Mutating a minibinder against a rubrerythrin-like domain

The most distinctive residue of this site is a glutamate on one of the target's helices, which joins neighbouring glutamates in an acidic cluster beside a hydrophobic pocket. The target is a rubrerythrin diiron-binding domain-containing protein from unclassified Gammaproteobacteria, and the binder was a 79-residue miniprotein. All structures and changes in binding described here came from computer prediction, with nothing measured at the bench.

Target sequence: MQKIPSYVQSLNNLANAELGGQQLFEKWAEKTSNIKLRDVLRFVAVREAEHSWAFRKRLEELGFCMETSPNPAVKKLKRLMASRATDEEKFQAFGIGVKSKSPDGPDGLLRLLADTSIDPQTGSLLGRFICEERDSGRRLVKAYRALKREQNRKKK

Starting binder: DDDDVFMFLLFKLTLFFLAGYGSGGKYSDDDSFFSKFSSSSSSSKEQIKDAKKIVKKFYPNIPDKSLKAAKKLIKKLLD

This is the structural model for those sequences.
């Protein structure tokens, strides 16, 4: 029996993660009344959708199928995004606006590339994903900061 | 700015990789970056332990404050 490349499980996890992310941001975009936030959420959801298909495509090129499993935590998060919860509550559910401190040293996403057996095509896809995920995070945080500035202005 | 982006990336990866480790570990034959964990029928206590392991795989030097924040967010979704 031929051994499965170690990074195949990572590709499968990422395909599922990005499909879930697409769905979460689409549901949130449908509910928010904040037009600028909705535009950011739709932009990020398009990226999530493309990433999911890219990882699925890569799995199939390597001779594997995308496999899914139930995730009650993801299901509950999807219900939150589709709910009447505030935009601030939805941001906080993703850890944005939660008191924290980033670690010193390299970004943990780079550890996806640590497997030296990764072929150049898979490595190129992962590299692009890492850059686009960071940018999507920055866009969401910028939208959060704009939301907070608007809330503070209205309190005066 | 960097702290909120960090938490978003950490939480998203941890949450979705947790699902992949449960019943969806089909493509893991041996110890890899993402070894199999407990089954989907495991207690929420076991799932929090698995989430901690995933966080540590991405961010071995994560500050305690950030680890506690990530665990709290995931625990809310499991309860």
């Amino acid at each position: 029996m031929q051994k499965i490349p170690s990074y195949v499980q990572s590709l499968n996890n990422l395909a599922n993660a990005e499909l879930g992310g697409q769905q979460l941001f689409e549901k949130w975009a449908e509910k928010t009344s904040n037009i600028k936030l909705r535009d950011v959420l739709r932009f990020v959801a398009v990226r999530e959708a493309e990433h999911s298909w890219a990882f699925r495509k890569r799995l199939e090129e390597l001779g594997f199928c995308m496999e899914t499993s139930p995730n009650p935590a993801v299901k509950k998060l999807k219900r939150l995004m589709a709910s009447r919860a505030t935009d601030e509550e939805k941001f906080q559910a993703f850890g944005i606006g939660v008191k924290s401190k980033s670690p010193d040293g390299p970004d943990g996403l780079l550890r996806l590339l640590a497997d030296t057996s990764i072929d150049p095509q898979t490595g190129s896809l992962l590299g692009r994903f890492i850059c686009e995920e960071r940018d999507s995070g920055r866009r969401l945080v910028k939208a959060y900061r704009a939301l907070k500035r608007e809330q503070n202005r209205k309190k005066k | 700015d960097d702290d909120d982006v960090f938490m978003f990336l950490l939480f998203k990866l941890t949450l979705f990789f947790l699902a992949g480790y449960g019943s969806g570990g089909k493509y893991s034959d041996d110890d890899s970056f993402f070894s199999k964990f407990s089954s989907s029928s495991s207690s929420s206590k076991e799932q929090i332990k698995d989430a901690k392991k995933i966080v540590k795989k991405f961010y071995p030097n994560i500050p305690d404050k950030s680890l506690k924040a990530a665990k709290k967010l995931i625990k809310k979704l499991l309860d």

That glutamate is E133, and in the starting model it shared the binder's K12 with target E18 and E48. The binder's first helix ran across this region, while its loops and other helices reached the surrounding surface. Each candidate was made from, and compared with, the best design so far, called the baseline.

The first candidate carried F6->M and M7->I in the first helix. F6 had rested on the target's K101, S102 and P103 loop, and M7 on G95 and S100. The modelled interface deteriorated sharply, and both were discarded. M6 shifted toward target P106 and D107, while I7 exchanged S100 for S102. The loop may prefer a flat ring and an unbranched neighbour, though either mutation could have done the damage.

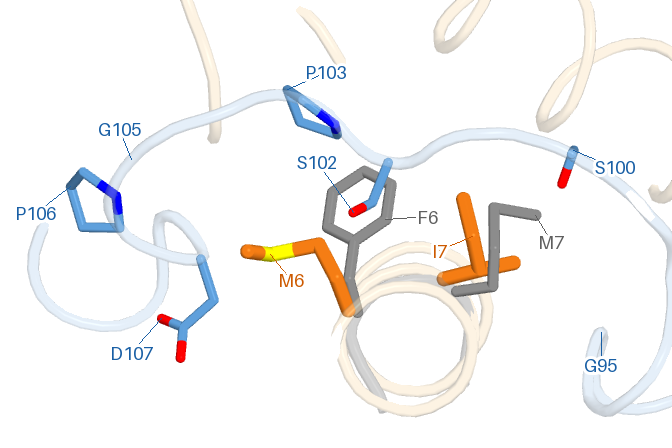
F6->M and M7->I near target G95, S100, S102, P103 and D107, with old side chains gray, new ones orange and target residues blue. These views use one predicted model apiece and draw its polar contacts as dashes; some don't hold up in repeat predictions, and the text doesn't count them.

Next came F8->W and F16->T. F8 had occupied the pocket formed by target F25, F94, I96, G137 and L140, and F16 had touched A17, G20, L24 and V74. This candidate was predicted to bind better and became the baseline. W8 met the same pocket residues, and T16 settled against target N13, L14 and A17. The larger ring may have filled the pocket more fully, or a small polar residue may have suited position 16.

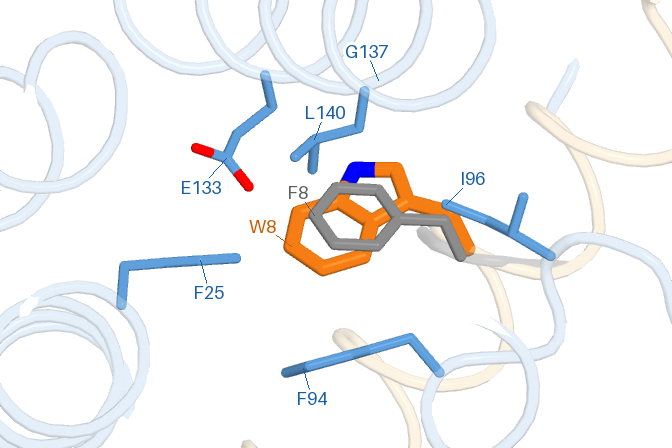
F8->W among target F25, F94, I96, E133, G137 and L140.

W8->F and T16->Y revisited that pocket and the patch around target N13, L14 and A17. The ranking was about the same, so W8 and T16 stayed. F8 kept the pocket contacts, while Y16 reached target F129 and hydrogen-bonded to E133. This candidate differed from the start only by a hydroxyl at position 16, which suggests that tryptophan was not essential and that polarity at 16 may have contributed earlier.

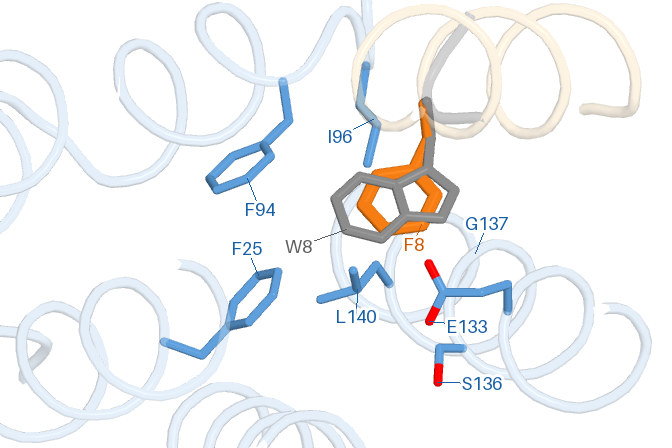
W8->F beside target F25, F94, I96, G137 and L140.

A69->Q and D79->Y altered the binder's far end. A69, in the third helix, had grazed target V98 and K99, and terminal D79 had made a backbone hydrogen bond to target K76. The pair was predicted to be harmless, but was not kept. Q69 leaned on V98 and bonded to the K99 backbone without evident benefit, and Y79 preserved a bond that needed no particular side chain.

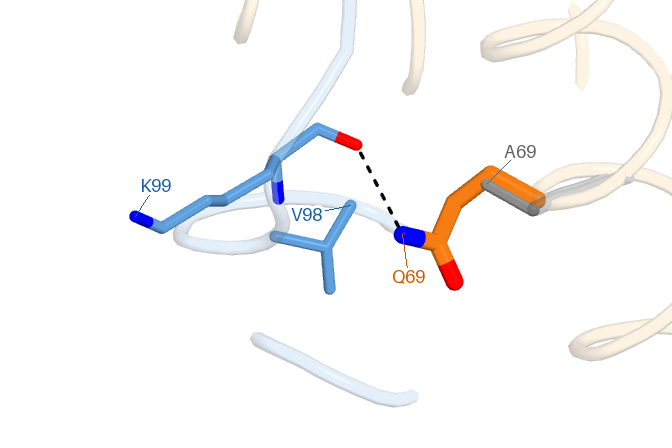
A69->Q next to target V98 and K99.

With D2->E and P63->V, the mutations fell on an aspartate lacking a steady partner and a loop proline lying against target P103. The modelled interface was essentially unchanged, as was the baseline. E2 only brushed target S102, and V63 moved onto K101. Both were probably exposed enough to tolerate a similar replacement.

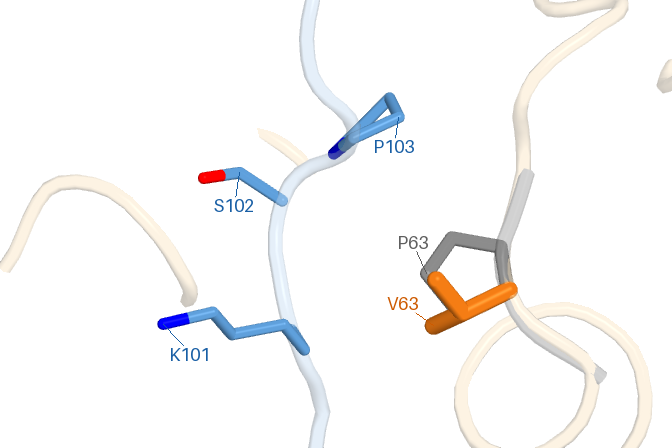
P63->V near target K101, S102 and P103.

Y59->K and L78->V followed. Y59, in a binder loop, had lain over target D107 and G108 and bonded to the G108 backbone, whereas L78 had scarcely reached A73. The candidate was far less likely to bind, by the model, and was dropped. It could not be placed reliably on the target, so there were no new contacts to read. Losing the tyrosine's ring and hydroxyl is the likelier cause, although valine might also have weakened the last helix.

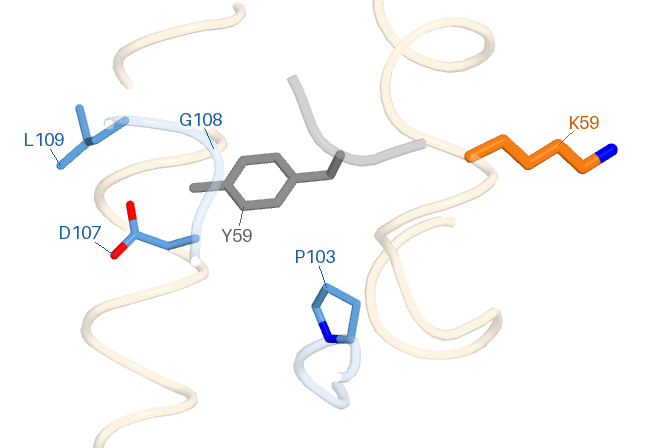
Y59->K, laid onto the baseline's pose, near target P103, D107, G108 and L109.

K76->R and D79->E concerned binder residues that had both hydrogen-bonded through their backbones to the target's own K76. This ranked level with the baseline and was left aside. R76 kept its bond and E79 retained only a glancing contact. Both charges were conserved, and side-chain identity seemed to matter little at this tip.

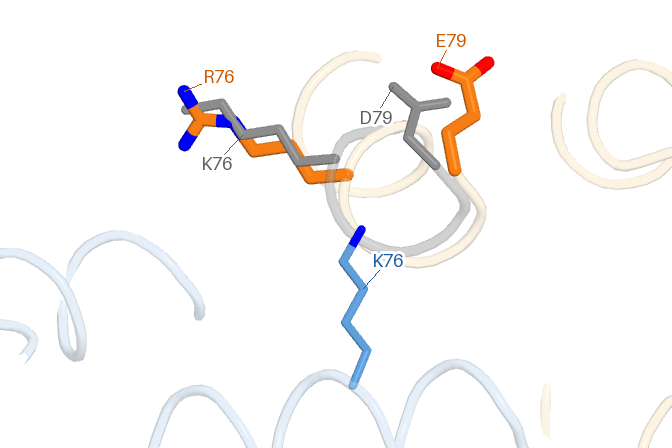
Binder K76->R and D79->E beside target K76.

In T16->Q with S66->A, the threonine had touched target N13, L14 and A17, and the serine, in the third helix, had bonded to the K101 backbone. The candidate was predicted to bind worse and was rejected. Q16 bonded to target E18 but left N13 and L14, while A66 had no hydroxyl to offer, and binder D3 and D4 lost contacts nearby. A weaker hold on the target loop may explain this; in any case, the new polar contact at 16 was not enough.

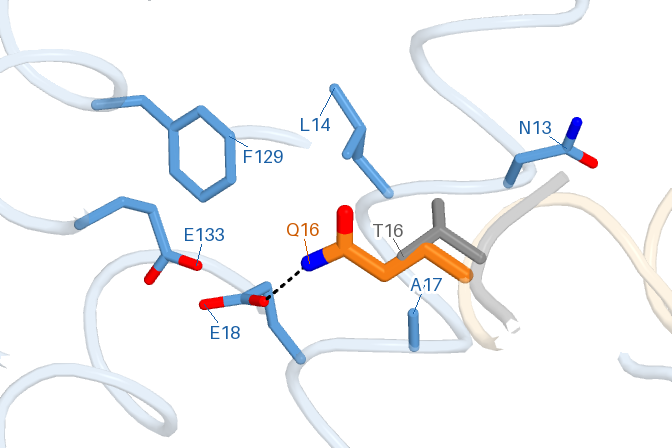
T16->Q near target N13, L14, A17, E18 and E133.

K26->I and K65->R changed a loop lysine that had formed a salt bridge with target E67 and a helical one that had rested on K99. Predicted binding held steady, and the baseline stood. I26 gave up the bridge and just reached target Q9, while R65 skimmed K99 and S100. The bridge appeared dispensable, as solvent-exposed ones often are.

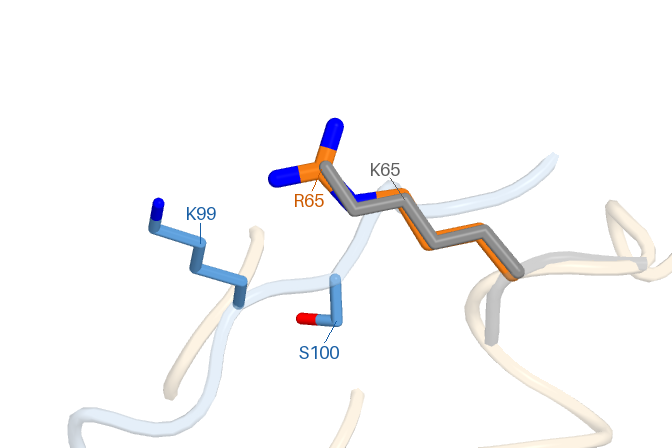
K65->R near target K99 and S100.

W8->L and K12->R went to the middle of the interface, where W8 had filled the hydrophobic pocket and K12 had paired with target E18, E48 and E133. The candidate ranked far worse and was discarded, with no dependable model of the complex. Leucine may have underfilled a pocket that accepted either aromatic ring, or arginine's broad head may have fitted the acidic cluster poorly despite its charge. The two could not be separated.

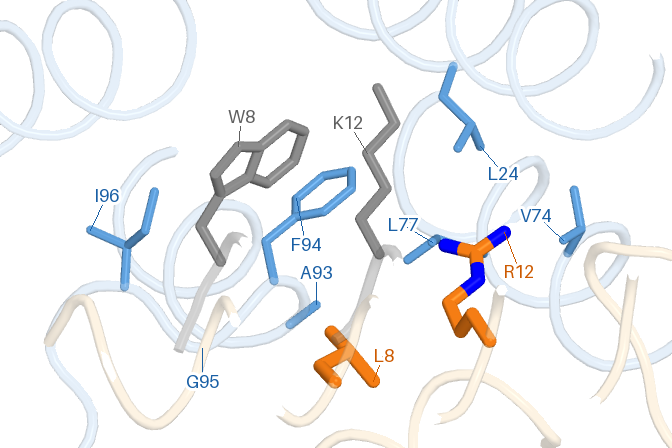
K12->R and W8->L, laid onto the baseline's pose, with target L24, V74, L77, F94 and I96.

Then came L13->M, in the first helix, and I62->F, in a loop. L13 had sat against target L109, and I62 had lightly touched P103. The pair was predicted to be very harmful, and neither survived. M13 turned to target F129, F62 pressed onto P103, and binder F6 lost K101. The extra bulk at 62 may have displaced the target loop, though losing the leucine contact could also have counted.

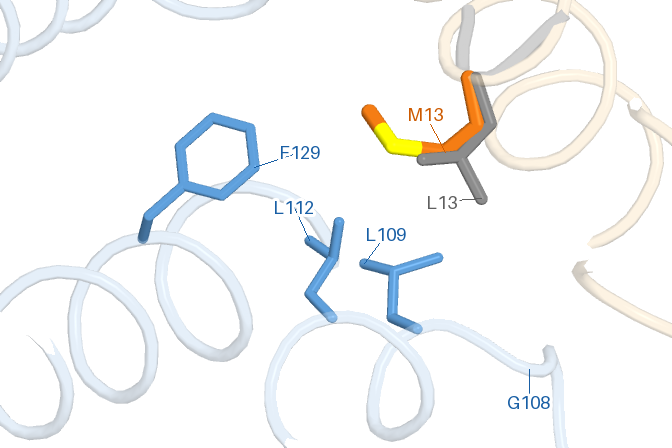
L13->M near target G108, L109, L112 and F129.

D30->Q and D79->L removed a loop aspartate that had barely reached target K3 and the terminal one bonded to target K76. The model saw no real difference, so nothing was carried forward. Q30 had no consistent partner and L79 only grazed K76, suggesting that neither negative charge contributed much.

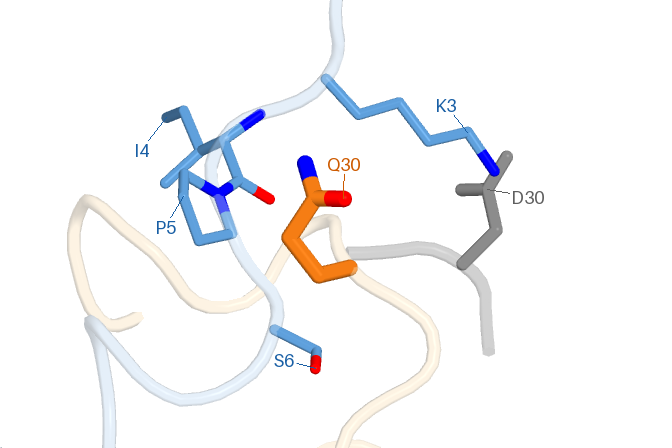
D30->Q near target K3, I4, P5 and S6.

For S28->H and L73->I, the loop serine had bonded through its backbone to target Q9, and the third-helix leucine had skirted Q92, A93 and G95. The modelled interface neither improved nor deteriorated, and the baseline remained. H28 kept the backbone bond, and I73 made firmer contact with target A93 and V98. Small losses elsewhere, including the bridge from binder D4 to R145, may have offset that packing.

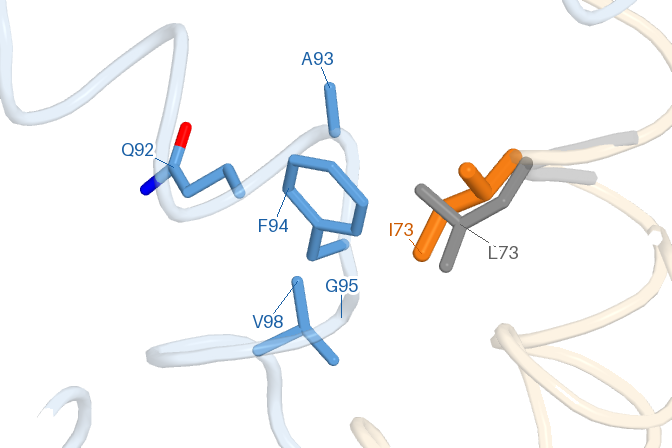
L73->I beside target Q92, A93, G95 and V98.

D4->E was combined with F6->M. D4 had touched target I96 and V141, bonded to the G97 backbone and paired with R145, while F6 had covered K101 to P103. This candidate was less likely to bind, by the model, and was set aside. E4 kept all but I96, whereas M6 held only S102. Methionine at 6 had now appeared in two losing candidates, which points toward the ring without isolating it.

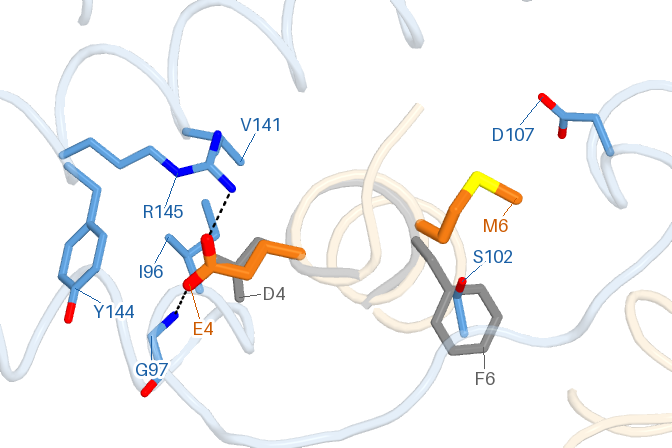
D4->E and F6->M near target I96, G97, S102, V141 and R145.

K26->R and I62->M returned to the lysine paired with target E67 and the isoleucine at the edge of P103. The candidate ranked worse and was not adopted. R26 preserved the salt bridge, but M62 found no lasting contact, and binder F6 again lost K101. Since position 26 had tolerated isoleucine, suspicion falls more on 62, where I62 may have helped support the binder's surface.

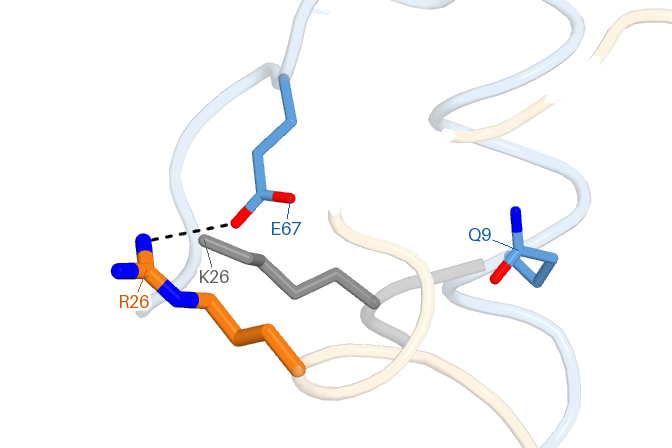
K26->R near target Q9 and E67.

F17->L and S66->D replaced a first-helix ring lying on target S10, N13 and L112 and the serine bonded to the K101 backbone. Predicted binding was much worse, and both were abandoned. L17 no longer held the target, and although D66 bonded to S100, binder D3 lost its contact with S100 and its bond to S102. Leucine may have been too short, and a new carboxylate may have disturbed the acidic start of the first helix.

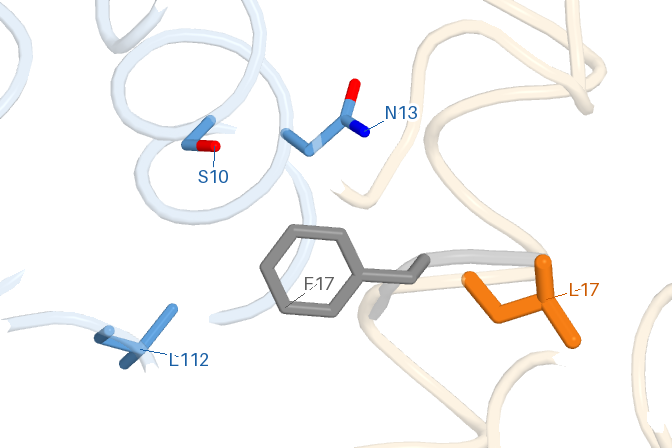
F17->L near target S10, N13 and L112.

In L15->M with A69->K, the leucine had offered only a backbone hydrogen bond to target N71, and the alanine had grazed V98 and K99. The modelled interface improved, and this became the baseline. M15 reached a hydrophobic patch of target A73, V74 and L77, K69 bonded to the K99 backbone, and binder D3 gained a backbone bond with S100. Glutamine at 69 had also bonded to K99 without a gain, so methionine's flexible reach seems the likelier cause, though it was never tried alone.

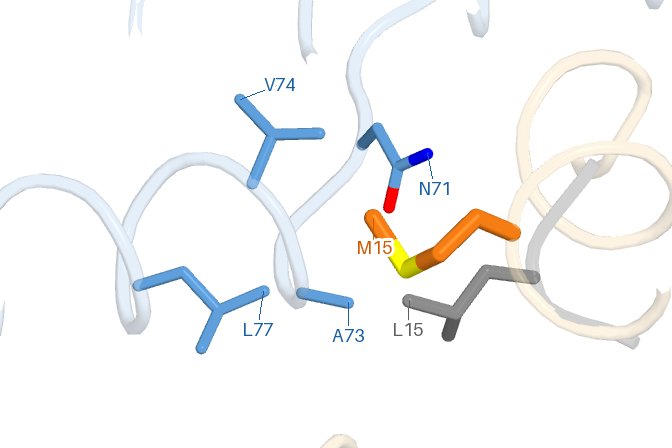
L15->M beside target N71, A73, V74 and L77.

G22->L and S32->D both lay in the binder's long loop, where G22 had no regular partner and S32 had brushed target S6 and Q9. They were predicted to be harmful together and were dropped. Neither made a new contact, while the distant D3 lost its bond with target S100. The local contacts do not explain the result, though replacing glycine may have strained the loop.

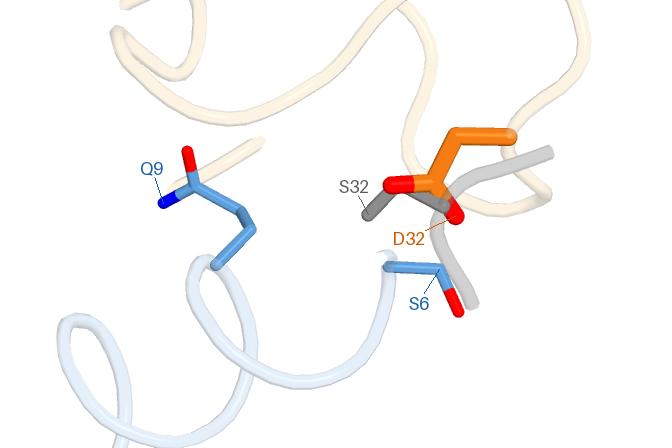
S32->D near target S6 and Q9.

G25->S and K26->P changed a glycine just touching target Q9 and the lysine bridged to E67. The candidate was predicted to bind worse, leaving the baseline in place. S25 bonded to Q9 and P26 still touched E67, without the bridge, and binder D3 again slipped from S100. That bridge had been expendable before, so a stiffer backbone next to the extensively engaged binder Y27 is the more plausible reason.

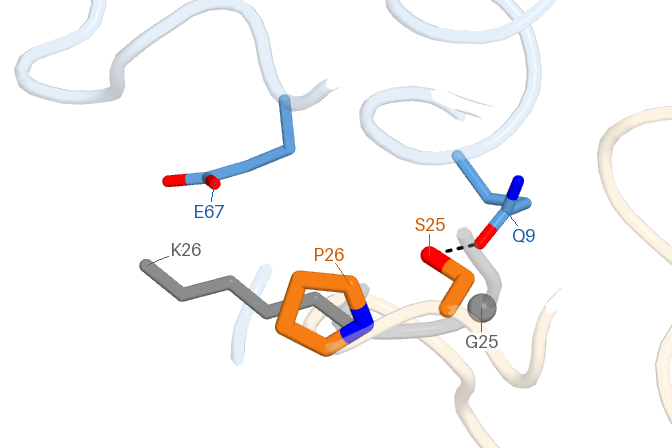
G25->S and K26->P near target Q9 and E67.

The best design overall therefore carried F8->W, L15->M, F16->T and A69->K. It ranked far better than the start, and its interface was predicted with confidence.

Final binder: DDDDVFMWLLFKLTMTFLAGYGSGGKYSDDDSFFSKFSSSSSSSKEQIKDAKKIVKKFYPNIPDKSLKKAKKLIKKLLD

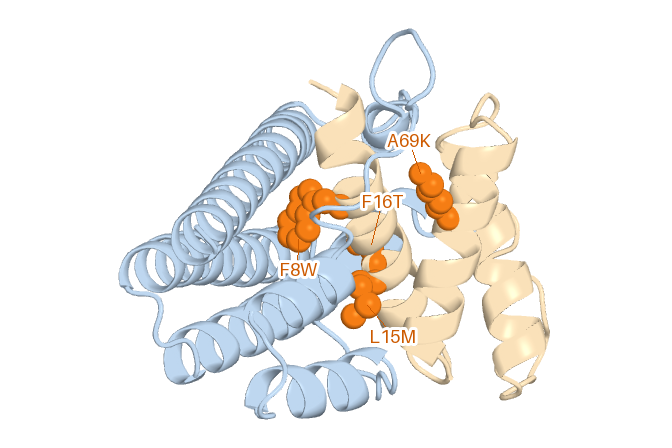
The final complex, with the target pale blue, the binder pale orange and side chains that differ from the start as orange spheres.

The predictions favor a binder whose first helix carries the interface. They favor an aromatic at 8 for the pocket around target F25 and F94, lysine at 12 for the cluster around E133, and methionine at 15 for A73, V74 and L77. Position 16 did well with a hydroxyl-bearing threonine or tyrosine, and 13 is best left as leucine. Around that core, the preferred designs kept binder F6 and S66 against the target's S100 to P103 loop, M7 beside G95, F17 near L112 and Y59 near D107 and G108. Binder D3 and Y27 also made extensive contacts but were never varied.

Because mutations came in pairs, these assignments remain inferences. The model argues against trading the interface rings for aliphatic or charged side chains, lengthening I62, or replacing the long loop's glycines. Changes at the rim and the C-terminal tip were mostly tolerated, but brought no predicted gain in binding.